A phenylalanine near the end of the target's chain lay at the heart of this site, among the aromatic and aliphatic side chains of a surface built mostly from β-strands. The target was a nuclear transport factor 2 family protein from Streptomyces, and the binder was a helical minibinder of 92 residues. All structures and binding effects described here are model predictions, and experiments might show something different.

Target sequence: MSRNQDVLALAERYLTLWNDPDDAARRTLAEELFTDGGTYTDPNIEARGAEAIAAYIAAERLKFGDLVFTIGQLISSHHGVALFTWELGPAGAGTPVATGFDTVFIEKDRLAGVYGFFA

Starting binder sequence: SILFFSFQNSEEDFKTLLKSMFEFAKRIGEGEKEIEDIARKAASGELDEEELEELIEKADSPPVLIFLLFFLYLVRNGVDLKRIVDFVLANQ

The two are predicted to dock like this:
């Protein structure tokens, strides 16, 4: 796989944390995806470590009901930093209700940081 | 505000994303001055791909790194940085 495909695959696995209703599976995946001390930051919060990140996502995802996050486009990547888009919408072929942008900081194929921002 | 669009790599998409990056830096209280300084250098034609790569290597502020990564993308795709930046700064 190309470097860009590896980055997108990692970002897609990260989005699974938001889509999966299974709290135990989310905690396990977060431990696999994030480095020790890895962080998630958006305008409202900074969560440090897989446990805190999984707990934040578990609470916040309830606001979206049955809406699903899907990977959009890789906008830019340089060494271990990548900016990509995601869409939020009904499962299947429905029209997205929102688009967002996340940046991932990657160390040895794990997430050292995720920065989410939206207008 | 909620952003509703499909990213098409258009000039309008780049303006929207750039504006969002300024708002992000402002909301988290970090990097806004540095981002503005970089944007002004880009608008004056003072930044090329090599200079952006060097800035990315030295930057330690996440909002600044995110912003630089976006500008690197624009340069690599031959986008007119001056027009994008002038528009965004004029409409803040």
């Amino acid at each position: 796989m190309s470097r860009n495909q590896d980055v997108l695959a990692l970002a897609e696995r990260y989005l699974t944390l938001w889509n999966d209703p299974d709290d135990a599976a989310r905690r396990t995946l977060a431990e696999e995806l994030f480095t020790d001390g890895g962080t998630y930051t958006d305008p409202n919060i900074e969560a440090r470590g897989a446990e805190a990140i999984a707990a934040y996502i578990a609470a916040e995802r309830l606001k979206f009901g049955d809406l699903v996050f899907t990977i959009g486009q890789l906008i830019s990547s340089h060494h271990g930093v990548a900016l990509f888009t995601w869409e939020l919408g009904p499962a299947g072929a429905g029209t997205p209700v929102a688009t967002g942008f996340d940046t991932v900081f990657i160390e040895k194929d794990r997430l050292a940081g995720v920065y989410g921002f939206f207008a | 505000s909620i952003l509703f669009f499909s990213f098409q790599n258009s000039e309008e998409d780049f303006k929207t994303l750039l504006k969002s990056m300024f708002e992000f830096a402002k909301r988290i209280g970090e990097g806004e001055k540095e981002i503005e300084d970089i944007a002004r250098k880009a608008a004056s034609g003072e930044l090329d791909e090599e200079e952006l790569e060097e800035l990315i290597e030295k930057a330690d502020s996440p909002p600044v790194l995110i912003f630089l990564l976006f500008f690197l993308y624009l340069v690599r795709n031959g986008v007119d940085l001056k027009r994008i930046v002038d528009f965004v700064l004029a409409n803040q």

That phenylalanine, target F117, was covered by L17, M21 and F24 from the binder's first helix and I66 from its fourth. The fourth helix also ran across target F105, V81, L83 and I75, while the third met target H78 and the binder's N-terminal loop lay along target V97 to F101. The starting sequence served as the first working design.

The first candidate carried L3F in the N-terminal loop, and predicted binding was unchanged. Leucine had only grazed target A98, T99 and A119. The larger phenylalanine rested against A119, and binder F5 gained contact with target T99, but this extra packing apparently counted for little. The swap was not kept.

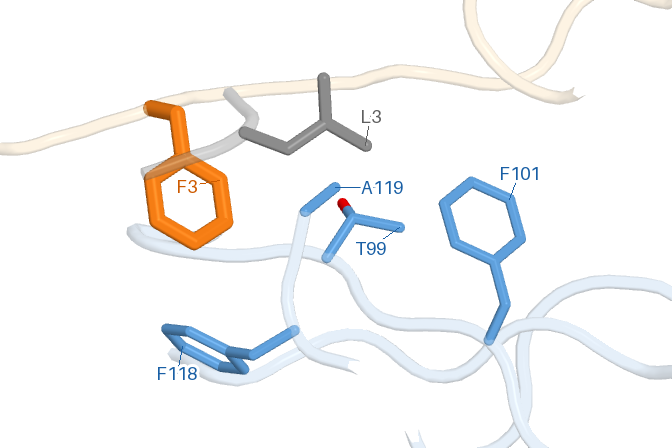
L3F beside target T99, F101, F118 and A119, with the old side chain in gray, the new one in orange and the target's residues in blue. Here and below, any dashes link polar atoms that lie close in one sampled model; the description keeps to bonds found in a majority of the models.

F5M in the loop, paired with L17E in the first helix, was predicted to impair binding. Both original residues had lain against target F101, with F5 also making a backbone hydrogen bond to target T99 and L17 reaching target F117. The variant could not be placed reliably on the target. Burying a carboxylate among aromatic rings is costly, which made L17E a plausible cause, though the swaps were not separated.

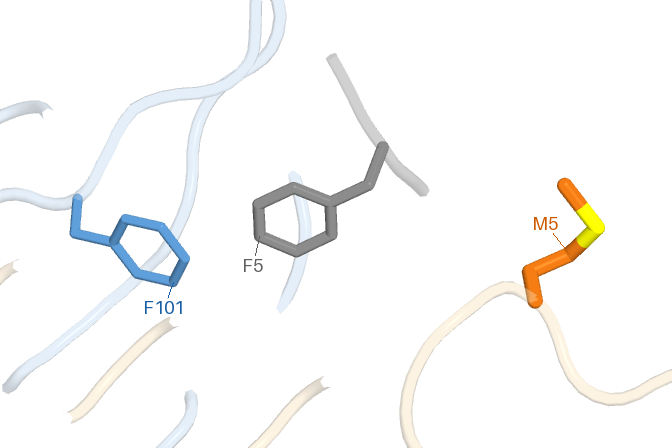
F5M near target F101, with the variant laid onto the earlier design's pose.

The loop swaps S1A and F4L were together predicted to be harmless. Position 1 traded a glancing contact with target A119 for one with F118. Leucine at position 4 only brushed target V97 and A98, where phenylalanine had packed, and binder L17 lost contact with target F117. The ring at position 4 seemed dispensable in this pose, but nothing was gained and neither swap was retained.

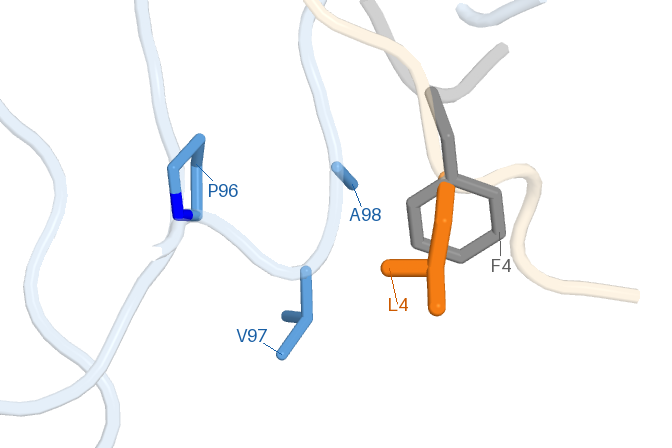
F4L beside target P96, V97 and A98.

Predicted binding was also unchanged by E53D in the third helix. Glutamate had lain against target H78, whereas aspartate, one methylene shorter, found no lasting partner. The binder shifted, losing the hydrogen bond from its F5 backbone to target T99 and some packing on target I75 and A82. These contacts were apparently not essential. The starting sequence remained the working design.

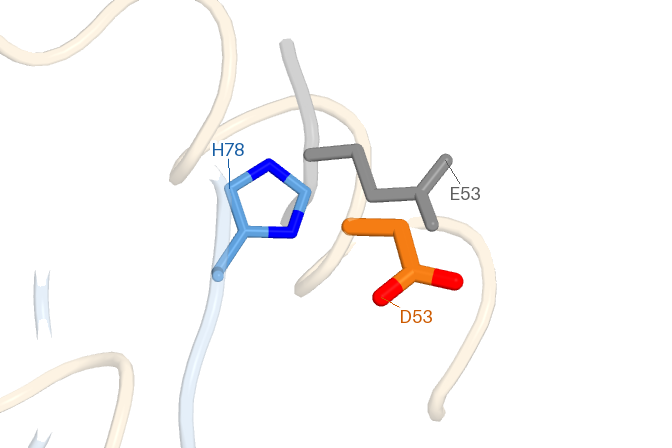
E53D near target H78.

The next candidate, F5P, was predicted to improve binding. Proline gave up the backbone hydrogen bond to target T99 and the packing on F101, and merely skimmed target P96 to T99. Its neighbor F4 took over both roles, leaving target A98, pairing its backbone with that of T99 and lying against F101. Farther away, binder Y73 gained a hydrogen bond to target Q73, while binder L69 left target H78. Proline restricts backbone rotation and may have favored this new loop arrangement. The F5P variant became the working design.

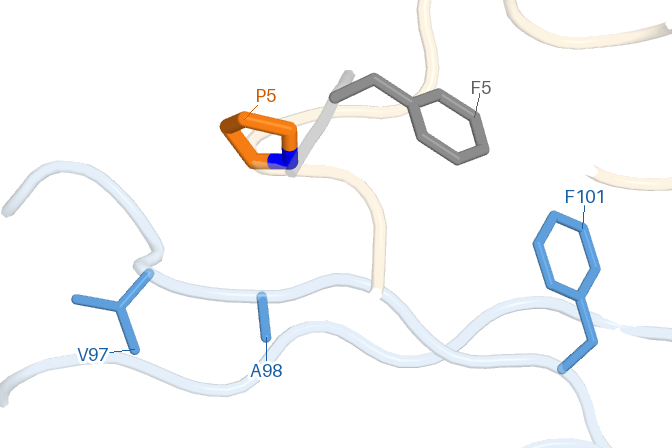
F5P beside target V97, A98 and F101.

Combining E53A in the third helix with L72Y in the fourth was predicted to be harmful. Alanine kept only a trace of the glutamate's contact with target H78, and tyrosine, like leucine before it, just grazed target S76. Binder I2 picked up contact with target F118. Since E53D had lost the histidine contact without penalty, the contacts offered no clear explanation.

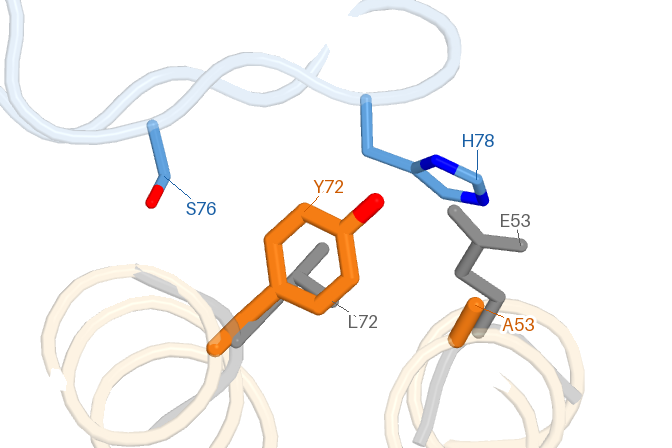
E53A and L72Y near target S76 and H78.

I66V, in the fourth helix, reduced predicted binding. Isoleucine had spanned target T103, Y115 and F117. Valine, also β-branched but one carbon smaller, kept T103 and F117 and no longer reached Y115. The hydrogen bond between binder Y73 and target Q73 disappeared too. In this pose, the extra carbon seemed to be needed to fill the space beside Y115.

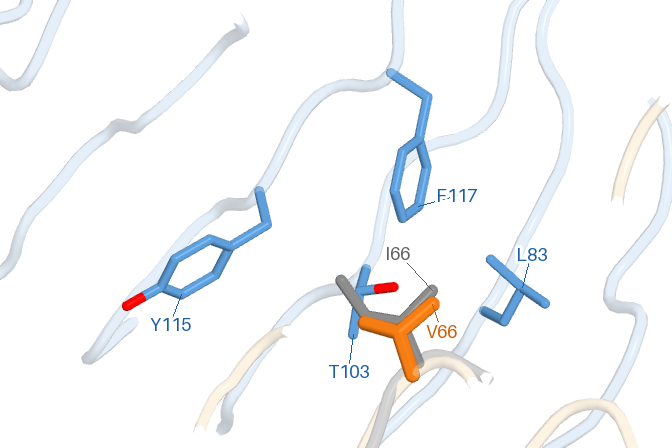
I66V among target L83, T103, Y115 and F117.

A candidate joining F4L in the loop to Y73H in the fourth helix was predicted to impair binding. Leucine retained neither the backbone pairing with target T99 nor the packing on T99 and F101. Histidine stayed against target I75 but lost the hydrogen bond to target Q73. F4L had been tolerated earlier, before F5P gave position 4 a larger role, yet either swap could have been responsible here.

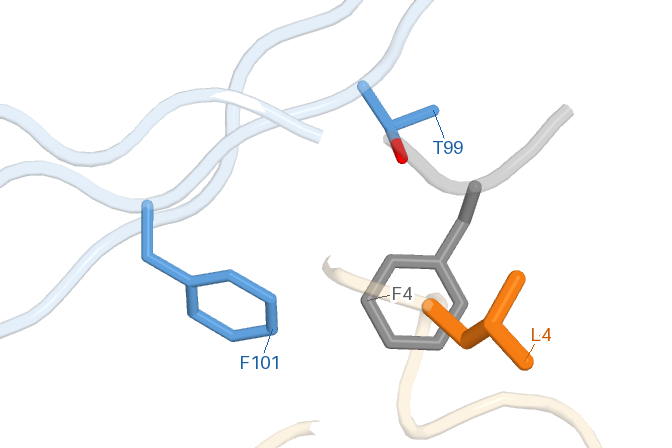
F4L beside target T99 and F101.

With S20Q in the first helix and L65I in the fourth, predicted binding was greatly improved. Serine had made no lasting contact. The longer glutamine lay against target P43 and F117 and hydrogen-bonded to the backbone of target F118, a suitable role for a side chain with a nonpolar stem and an amide tip. Isoleucine kept the leucine's contact with target F105 and added V81.

The binder also settled into a new pose. Its D13 and T16 met target A119 and its L17 reached target F118, while its loop lost the backbone pairing with target T99 and the packing of F4 and F7 on target F101. The first helix appeared to take over from the loop, although neither swap could be credited alone. Both joined F5P in the working design.

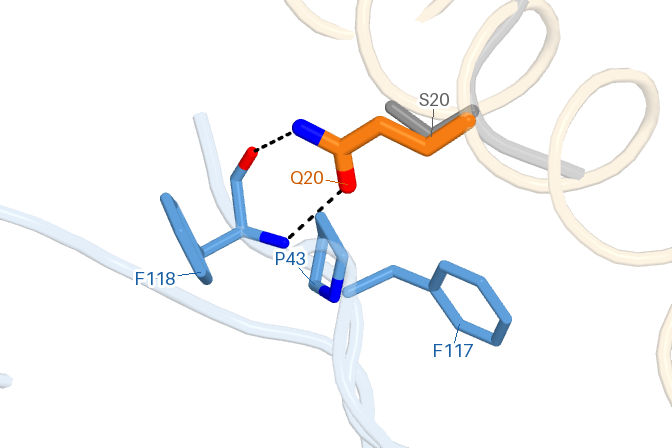
S20Q beside target P43, F117 and F118, with the old binder laid onto the new pose.

E51V in the third helix, together with I66V, was predicted to be very harmful. Position 51 had no regular target contact as either residue, and V66 still reached target T103, Y115 and F117. Binder P62 lost target F105, while binder Y73 gained target L83 and T85, and binder N77 hydrogen-bonded to target Q73. These changes did not explain so large a decline. Valine is a poorer helix former than glutamate, so an effect on the binder's own fold was possible.

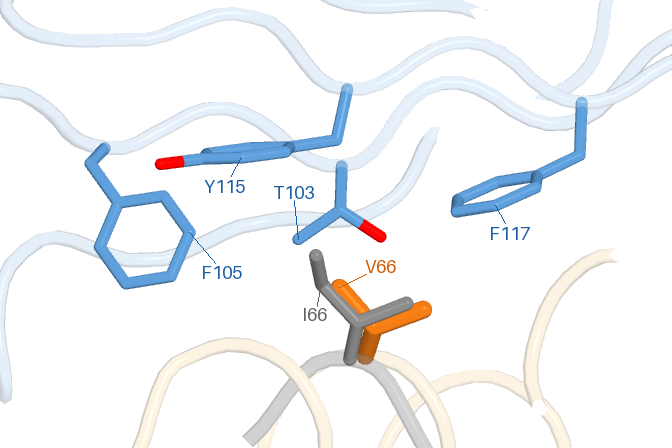
I66V among target T103, F105, Y115 and F117.

Predicted binding was reduced by F24I in the first helix. Phenylalanine had rested on target T41, Y115 and F117. Isoleucine kept these partners and added target D42 and P43, while binder Q20 and I66 gained packing on target F118 and F105, respectively. Touching more residues did not make a better fit, perhaps because a flat ring complemented the target's aromatic side chains more closely than a branched chain could.

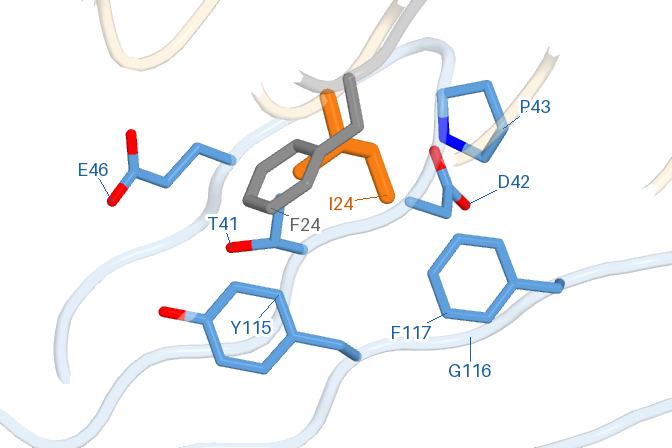
F24I beside target T41, D42, P43, Y115 and F117.

The first-helix pair L17I and R27E was predicted to be harmful. I17 held on to target F101, F118 and A119 but lost F117. Arginine had hydrogen-bonded to the backbone of target D42 and P43 and formed a salt bridge with target E46. Glutamate did none of this and may have been repelled by the acidic patch. The pose shifted as well, taking binder I56 off target H78 and binder L69 off target V81, so the cost could not be assigned to one swap.

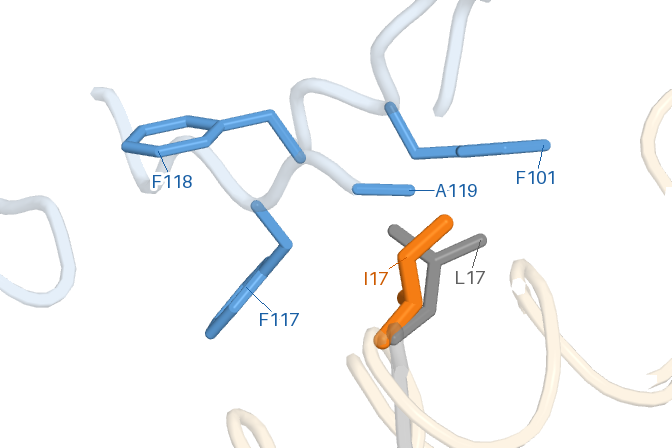
L17I beside target F101, F117, F118 and A119.

R27I on its own was predicted to impair binding. Isoleucine, with neither a charge nor a side-chain hydrogen-bond donor, lost all of the arginine's contacts with target D42, P43 and E46. Because even an uncharged replacement was costly, the arginine's own interactions probably mattered, quite apart from any repulsion in the previous candidate.

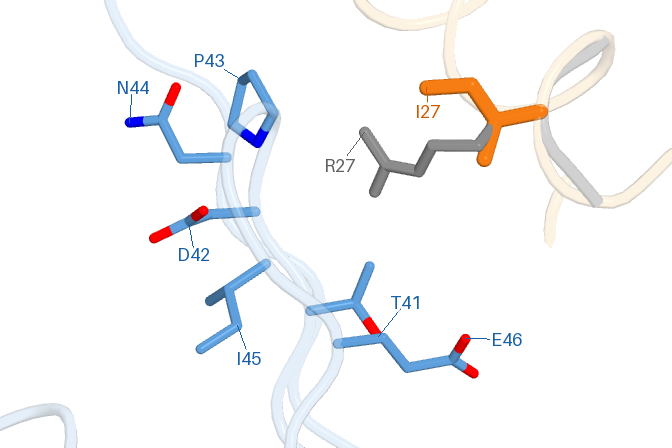
R27I near target D42, P43 and E46.

R76K, in the fourth helix, left predicted binding unchanged. Arginine had only brushed target I75 and S76, and lysine made no sustained contact. Exchanging one long, positive side chain for another at the rim seemed to matter little, and the working design kept its arginine.

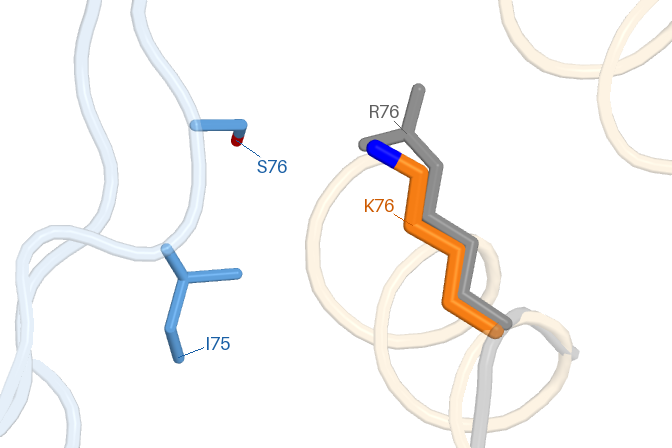
R76K near target I75 and S76.

I66V, now tried alone in the newer pose, was predicted to be harmless. Valine reached target T103, Y115 and F117 just as isoleucine did. Its earlier penalty had come with loss of the Y115 contact, suggesting that the size needed here depended on how the binder sat. The result also pointed to E51V, alone or in combination, as the source of that pair's steep decline. Isoleucine was retained.

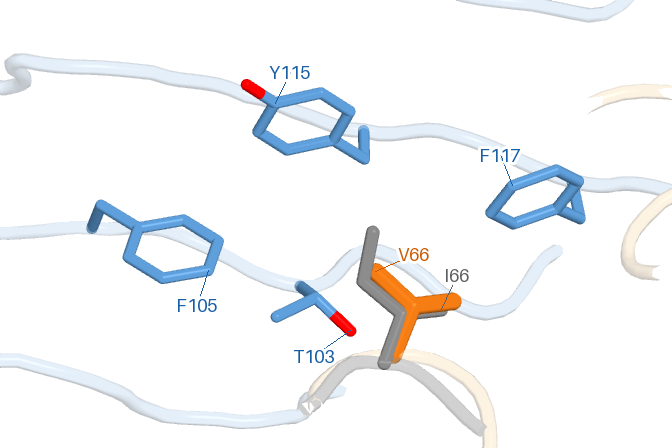
I66V among target T103, F105, Y115 and F117.

F14Q in the first helix and Y73E in the fourth sharply reduced predicted binding. Glutamine lost the phenylalanine's faint contact with target F101. Tyrosine had covered target I75 and F101, whereas glutamate kept only I75. The binder shifted, and new packing, including that of its F7 on target F101, did not compensate. Replacing aromatic rings with polar groups probably suited this hydrophobic patch poorly and may also have disturbed the binder's core.

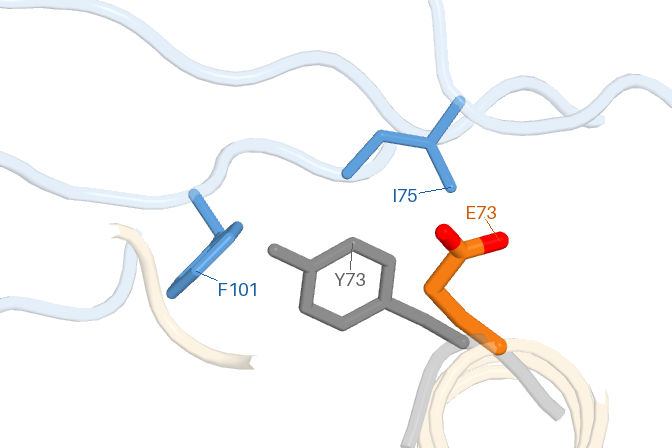
Y73E beside target I75 and F101.

The loop swap P5E was predicted to have no real effect on binding. Neither proline nor glutamate held a contact with the target. The earlier benefit of proline had presumably depended on a loop arrangement that the new pose no longer used. The swap was not adopted.

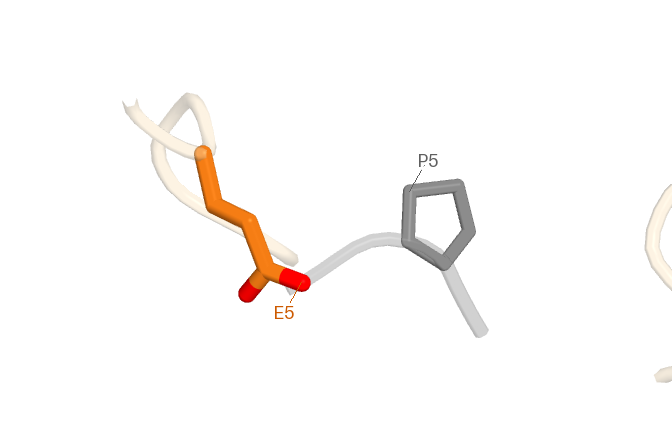
P5E, with the old binder laid onto the new pose and no target residue close enough to be drawn.

The best design overall therefore carried F5P, S20Q and L65I. Its predicted binding was greatly improved over the start, and its interface was modelled with confidence.

Final binder sequence: SILFPSFQNSEEDFKTLLKQMFEFAKRIGEGEKEIEDIARKAASGELDEEELEELIEKADSPPVIIFLLFFLYLVRNGVDLKRIVDFVLANQ

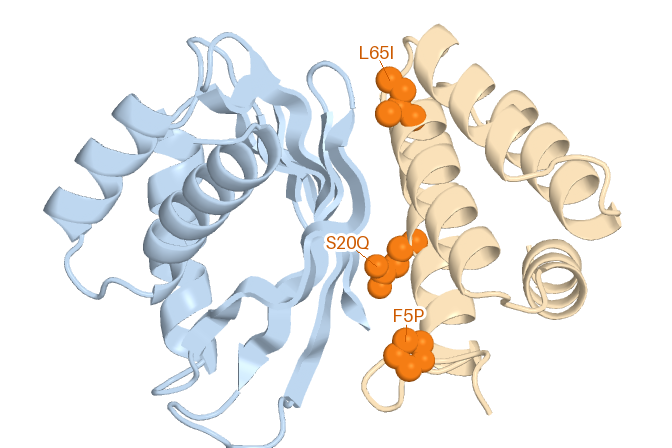
The whole final complex, with the target in pale blue, the binder in pale orange and the side chains that differ from the start as orange spheres.

The predictions favored a binder that covered the target's aromatic strands with hydrophobic side chains from its first and fourth helices. L17, M21, F24 and I66 surrounded target F117, with a ring preferred at position 24 and isoleucine the safer choice at 66 across poses. I65 and L69 covered the patch around target V81, and F70 and Y73 lay against target F101. At the polar edge, the favored residues were a glutamine at 20, reaching the backbone of target F118, and an arginine at 27, engaging the backbone of target D42 and P43 and the charge of E46.

Conservative swaps at the rim, and most loop swaps, offered little. The predictions argued against removing R27 or the F24 ring. Less directly, since these changes came in pairs, they also disfavored acidic residues at 17 or 73 on the hydrophobic face, and valine at 51 even though it lay away from the target.